Target, a LigT-like protein from Coemansia: MSSKYSLWLCPPTTSTTHSVLDAAIAKLSLSLGTPRFAPHVTLFSPIMASSDAEALEQTSAFVGQLRQQNKDGAMGISVDIGDLATGSTFYQCVFLECPGSPELFKANSIARQHWRIESQPQFRPHISLVYNNCPTDKLAKMKAQVRAALPADMPMLSFVATDIYVVKTAGPLSQWSCAGTVSISSKEDN

Starting design, a 66-residue minibinder: MSYDDLRDVLEDKEPYMNPEDRRIFRERDRLLEEYLRENPLSEEERREAERRVMRVFYEIIEELIP

In silico complex, binder last:
Amino acid sequence: MSSKYSLWLCPPTTSTTHSVLDAAIAKLSLSLGTPRFAPHVTLFSPIMASSDAEALEQTSAFVGQLRQQNKDGAMGISVDIGDLATGSTFYQCVFLECPGSPELFKANSIARQHWRIESQPQFRPHISLVYNNCPTDKLAKMKAQVRAALPADMPMLSFVATDIYVVKTAGPLSQWSCAGTVSISSKEDN
Amino acid sequence: MSYDDLRDVLEDKEPYMNPEDRRIFRERDRLLEEYLRENPLSEEERREAERRVMRVFYEIIEELIP
Repeated sequence: MSSKYSLWLCPPTTSTTHSVLDAAIAKLSLSLGTPRFAPHVTLFSPIMASSDAEALEQTSAFVGQLRQQNKDGAMGISVDIGDLATGSTFYQCVFLECPGSPELFKANSIARQHWRIESQPQFRPHISLVYNNCPTDKLAKMKAQVRAALPADMPMLSFVATDIYVVKTAGPLSQWSCAGTVSISSKEDN
Repeated sequence: MSYDDLRDVLEDKEPYMNPEDRRIFRERDRLLEEYLRENPLSEEERREAERRVMRVFYEIIEELIP
């Protein structure tokens, strides 16, 4: 029996970006009565694996491919933060668009090749701030509320992801769990 | 990833779809099953029919990535 995993890129927990986004998500969750979750970009989903160990093994193999195809990729994946946007699904309700660095889009392309996705919809990287079933006619108001919870200069919150979080995203959010992380950067002791 | 795997992912996320995507998901799944039942196909032809429906499913799942 397989389960469903996602690969997340997260701002480092010690960074200003993490603090600002985590605080905004928490404030919005409290005021809207919606779920709280960790700030992240989903690099690739879904991964099917029968265990956390298998999901981590598949991800380690992917990172090996990523390193081979990107000689400069040992430093991590840049995530640029762009404009606030809205969507029509629970997990993509109000979010920050991440206009790609070449590394981010290339990493997704390598993941799609690694997991052999034969159909390739446009990759649309983003950082969700609100998970909600918001009626379409109320999205503009919710977007304004989210804007008020964020600092004025959002592009200053761009970050470099150095680890991939392997998250079991099967079932409702209350059942999600982190299987572990895989380092993107190659650590060479000198 | 197989058609059955991708369908299982979408079934898990179906409560979080908008109503139009939910309708498209179930309609395309049903129509493919009927087509495969009514037409004797080679294994490759069967997989190609599945891939065409899977392209629609991947567009839906892209809107559901948490």

The binder's first helix lies against target K4, P46 and M48 and reaches the target loops bearing F90, Y91 and G171. Its third helix runs along the target loop from I117 to P121, and its tail meets target T42, Q92 and W176. All structures and outcomes here are computed predictions, not laboratory measurements. Each variant is made from the best design so far, called the template, and is compared with it.

## Variant 1

Q: Quick check on R55D with E62Q: gain, loss, or wash?

A: A predicted wash, so the template stays. In helix 3, binder D55 hydrogen-bonds to target S119, where arginine only packed. Binder Q62 keeps its contacts with target Q92 and P121 but gives up glutamate's salt bridge to R112 and hydrogen bond to the R124 backbone. The gains and losses may cancel.

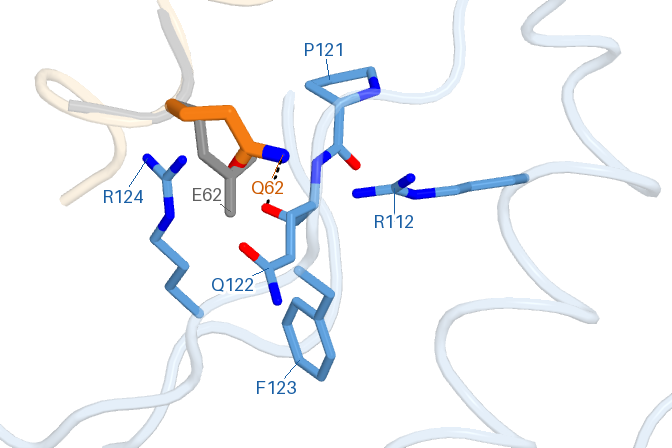
E62Q near target R112, P121 and R124, with the old side chain gray, the new one orange and target residues blue. Only one of the repeated predictions is pictured each time, with dashes for its possible hydrogen bonds; the text follows the consensus of the predictions, so the two can differ.

## Variant 2

Q: Is the binder improved by Y16Q?

A: It appears not; predicted binding worsens sharply. In helix 1 of the template, Y16 rests against target F90 and Y91 and shares a backbone hydrogen bond with F90. With glutamine, the binder cannot be placed reliably. A flexible amide is probably a poor substitute for a ring against these aromatic neighbors.

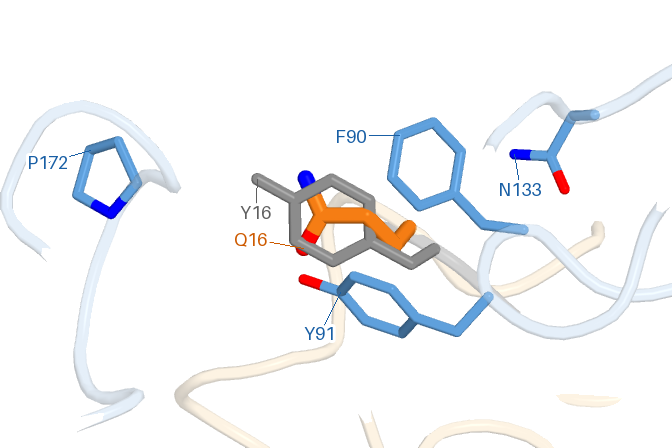
Y16Q beside target F90, Y91, N133 and P172.

## Variant 3

Q: What's the binding verdict on K13H, R55Y and E63W?

A: Unfavorable: weaker predicted binding. Binder H13 trades lysine's hydrogen bond to the target T169 backbone for contacts with K4 and Y91. Binder Y55 leaves target S119 and only grazes Q120, while binder W63 adds packing against target Q92 and R124. The new contacts bring no net benefit, and no single mutation can be blamed.

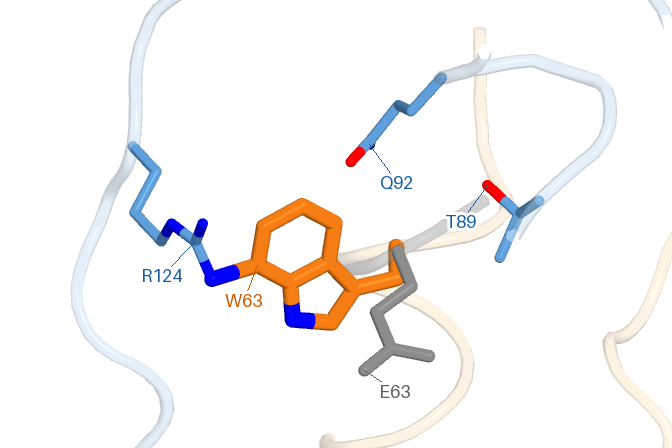
E63W beside target T89, Q92 and R124.

## Variant 4

Q: What does V9I do to affinity for the target?

A: It lowers predicted affinity greatly. In helix 1, isoleucine touches target K4, P46 and M48 just as valine does, so the local contacts do not explain the drop. Farther off, binder helix 3 loses contacts with target E118, P121 and R124, perhaps because the binder sits slightly differently.

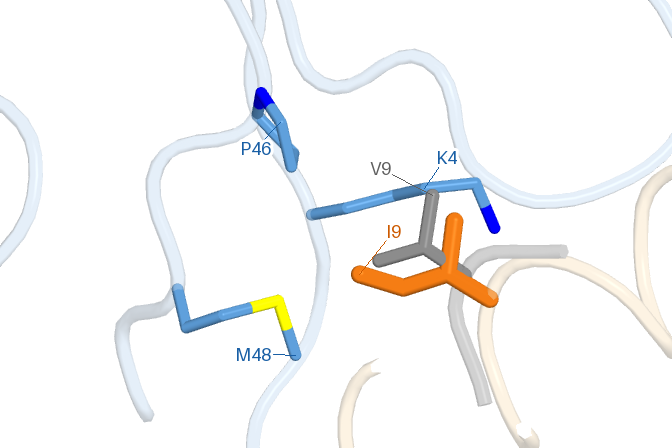
V9I among target K4, P46 and M48.

## Variant 5

Q: Is Y16V a gain, a loss, or a wash?

A: A large predicted loss, with no dependable bound arrangement. Valine is hydrophobic but short and branched, and probably cannot cover target F90 and Y91 as tyrosine does. Greasiness alone seems insufficient here.

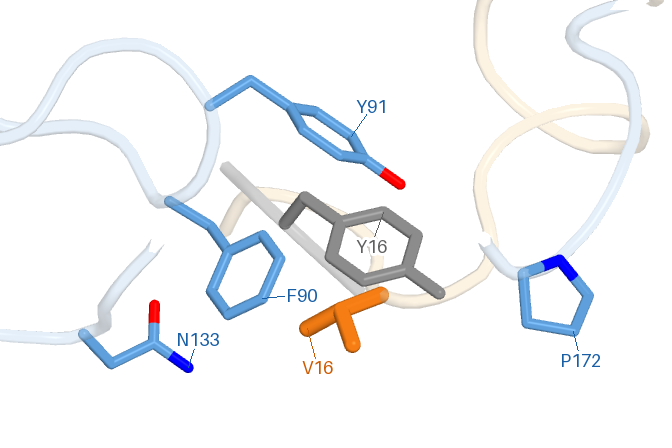
Y16V overlaid on the template's pose, near target F90 and Y91.

## Variant 6

Q: Do Y16R, R55N and Y58N improve the binder?

A: It appears not; modelled binding is far worse, and the binder's position is uncertain. The variant removes both the ring facing target F90 and Y91 and the helix 3 ring lying on target I117, S119 and P121. Given the earlier results, losing binder Y16 could be enough, so the other mutations cannot be judged.

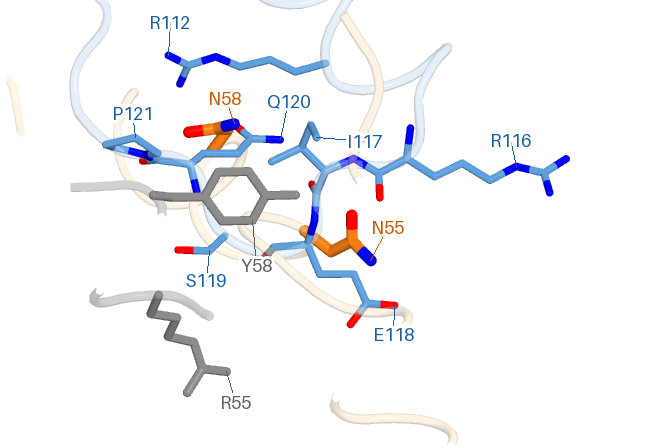
Y58N and R55N overlaid on the template's pose, near target I117, S119 and P121.

## Variant 7

Q: What's the verdict on D21Q with R55D?

A: Favorable: stronger predicted binding, and both mutations enter the template. In helix 2, binder Q21 brushes target T89, whereas aspartate had no lasting contact. Binder D55 again hydrogen-bonds to target S119, a natural partner for a carboxylate. Meanwhile binder E62 moves its salt bridge from target R112 to R124 and adds a hydrogen bond to Q92. Neither mutation is tested alone, so the credit belongs to the pair.

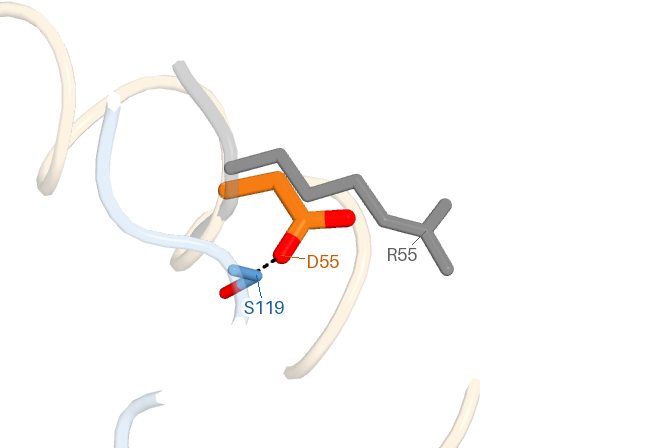
R55D beside target S119.

## Variant 8

Q: What do D8V and D12N do to affinity?

A: They lower computed affinity steeply, and no convincing complex emerges. In the template's first helix, D8 skims target K4, while binder D12 lies against target K4 and A170 and hydrogen-bonds to the G171 backbone. Removing both negative charges beside a lysine is a plausible cause.

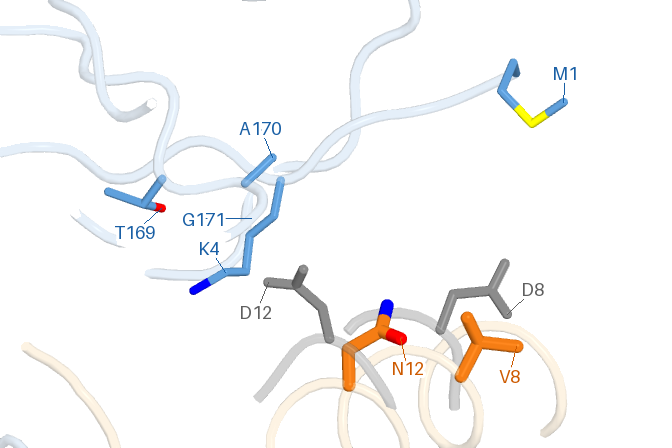
D12N and D8V near target K4, A170 and G171.

## Variant 9

Q: Quick check on D12E: gain, loss, or wash?

A: A predicted loss. Binder E12 forms a salt bridge with target K4 and keeps the bond to G171, but no longer packs against A170. Nearby, binder K13 loses its hydrogen bonds to the target T169 and G171 backbones, and binder V9 leaves target M48. The charge is unchanged, so the extra length probably disturbs the fit.

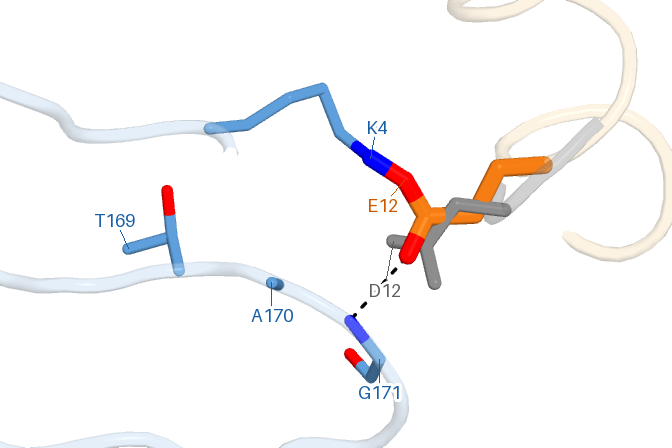
D12E beside target K4, T169, A170 and G171.

## Variant 10

Q: Is the binder improved by Y16W, Y58L and E62Q?

A: It appears not; predicted binding falls a long way, with no trustworthy placement. The mutations enlarge the ring facing target F90 and Y91, remove the ring against target I117, and neutralize the partner of target R124. Any of these could contribute, so tryptophan's own effect remains unknown.

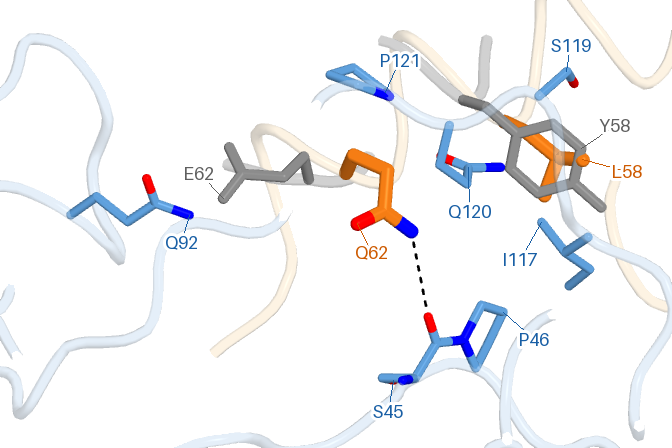
E62Q and Y58L near target Q92, I117 and P121.

## Variant 11

Q: What's the binding verdict on V9F with E59S?

A: Indifferent: no real predicted change, and the template stays. Binder F9 keeps target K4 and P46 but loses M48, and binder S59 gives up only a faint touch on target P121. Since phenylalanine is tolerated in this pairing, size alone does not explain the isoleucine result.

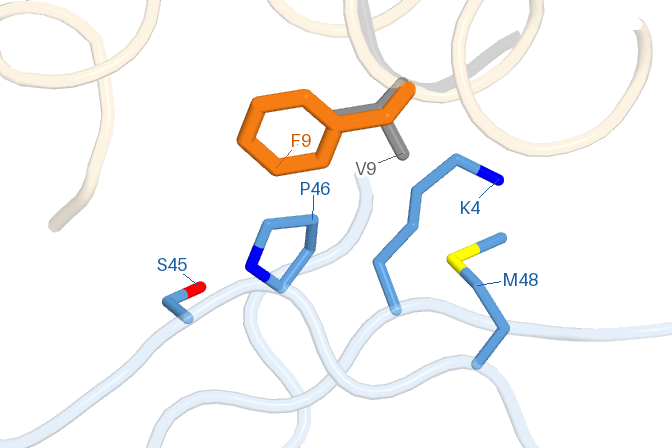
V9F among target K4, S45, P46 and M48.

## Variant 12

Q: What happens to affinity with D5I and Y58F?

A: It is predicted to drop heavily, and the binder finds no clear seat. In the template, binder D5 in helix 1 leans on target M48, and binder Y58 on target I117 and Q120. The missing tyrosine hydroxyl, the branched hydrophobe replacing an acid, or both may be responsible.

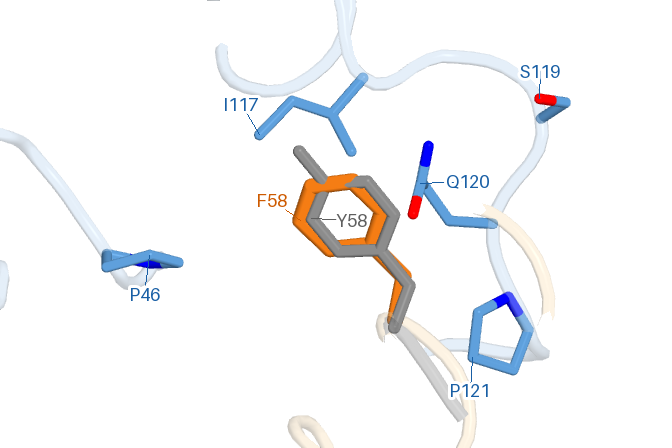
Y58F near target P46, I117, Q120 and P121.

## Variant 13

Q: L6A, M54L and E62Q together: gain, loss, or wash?

A: A predicted gain, and all three join the template. Binder Q62 loses the salt bridge to target R124 but hydrogen-bonds to the target S45 backbone; an amide can donate such a bond as well as accept one. Binder Y58 also regains target P121. Binder positions 6 and 54, in helices 1 and 3, make no persistent target contact before or after, though they may adjust how the helices fit together. E62Q was also part of a wash in variant 1, so it cannot take the credit alone.

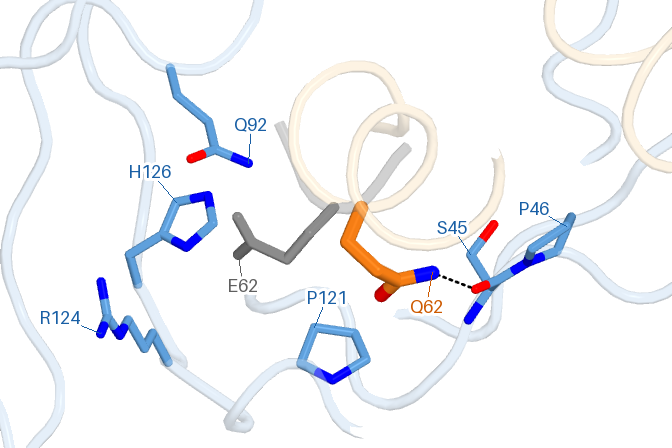
E62Q near target S45, Q92, P121 and R124.

## Variant 14

Q: Does L31E improve the binder?

A: It appears so; predicted binding strengthens, and L31E is carried forward. Neither leucine nor glutamate at this helix 2 position holds a contact with the target, so the effect seems indirect. Elsewhere, binder D8 gains a salt bridge to target K4, binder N18 a hydrogen bond to target S88, and binder L64 packing against target T89. The contacts do not reveal how the mutation brings this about.

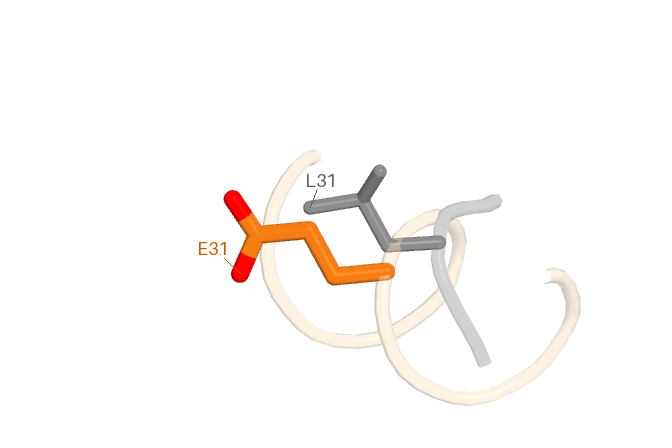
L31E, with no target residue close enough to draw.

## Variant 15

Q: What's the verdict on R51K with L64P?

A: Unfavorable: far weaker predicted binding, without a settled pose. In the template, binder R51 only just reaches target E118, while binder L64 sits against target T89 at the end of helix 3. Proline restricts the backbone and lacks an amide hydrogen, so it may upset the neighboring backbone bonds to target T89 and Q92. That makes it the likelier cause, though it is not tested alone.

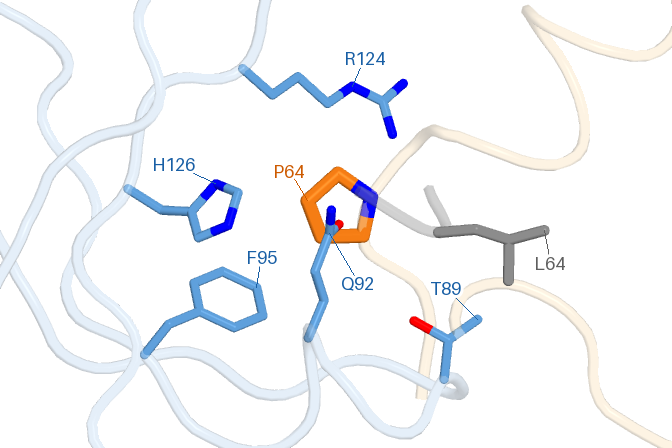
L64P overlaid on the template's pose, near target T89, Q92 and F95.

## Variant 16

Q: What does V9A do to affinity for the target?

A: It lowers modelled affinity by a wide margin. Alanine scarcely reaches target K4 and P46 and loses M48, probably leaving this patch underfilled. The salt bridge from binder D8 to target K4 also disappears, as does the bond from binder Q62 to target S45.

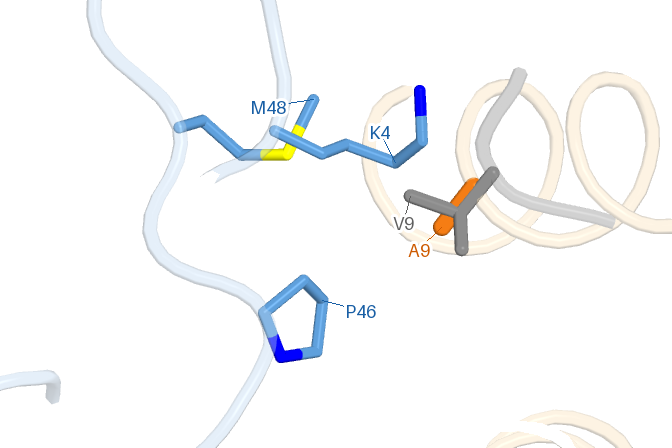
V9A among target K4, P46 and M48.

## The resulting design

The best design is variant 14, which carries L6A, D21Q, L31E, M54L, R55D and E62Q. It is predicted to bind far better than the start, with a confidently modelled interface.

Its sequence: MSYDDARDVLEDKEPYMNPEQRRIFRERDRELEEYLRENPLSEEERREAERRVLDVFYEIIQELIP

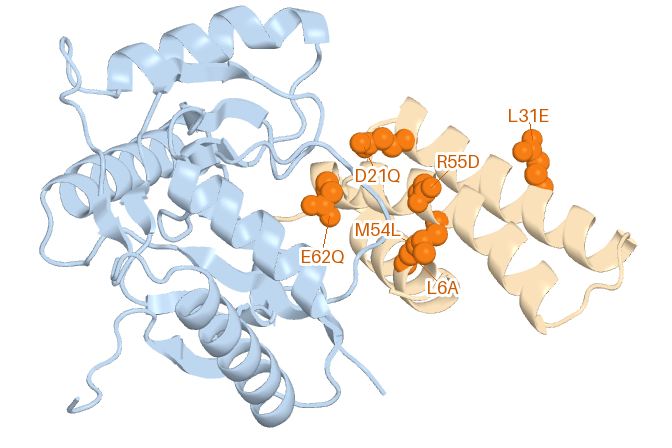
The whole final complex, with the target pale blue, the binder pale orange and side chains that differ from the start as orange spheres.

## What this target wants

Along binder helix 1, the predictions favor tyrosine at 16 against target F90 and Y91, and valine at 9 against target K4, P46 and M48, although phenylalanine at 9 is tolerated alongside E59S. They also favor aspartates at binder 8 and 12 near target K4, with binder D12 and K13 bonding to the backbone of target G171 and T169, respectively.

Along helix 3, the favored combination is aspartate at 55 for target S119, tyrosine at 58 across target I117 to P121, and glutamine at 62 for the target S45 backbone, though these preferences come from grouped mutations. Beyond them, binder residues 63 to 66 supply packing and backbone hydrogen bonds around target T42, T89 and Q92. Away from the interface, glutamate is preferred to leucine at binder 31.

The predictions argue directly against glutamine or valine at binder 16, alanine or isoleucine at 9, and glutamate at 12. More tentatively, they discourage removing both acids near target K4, replacing binder Y58, or putting proline at 64.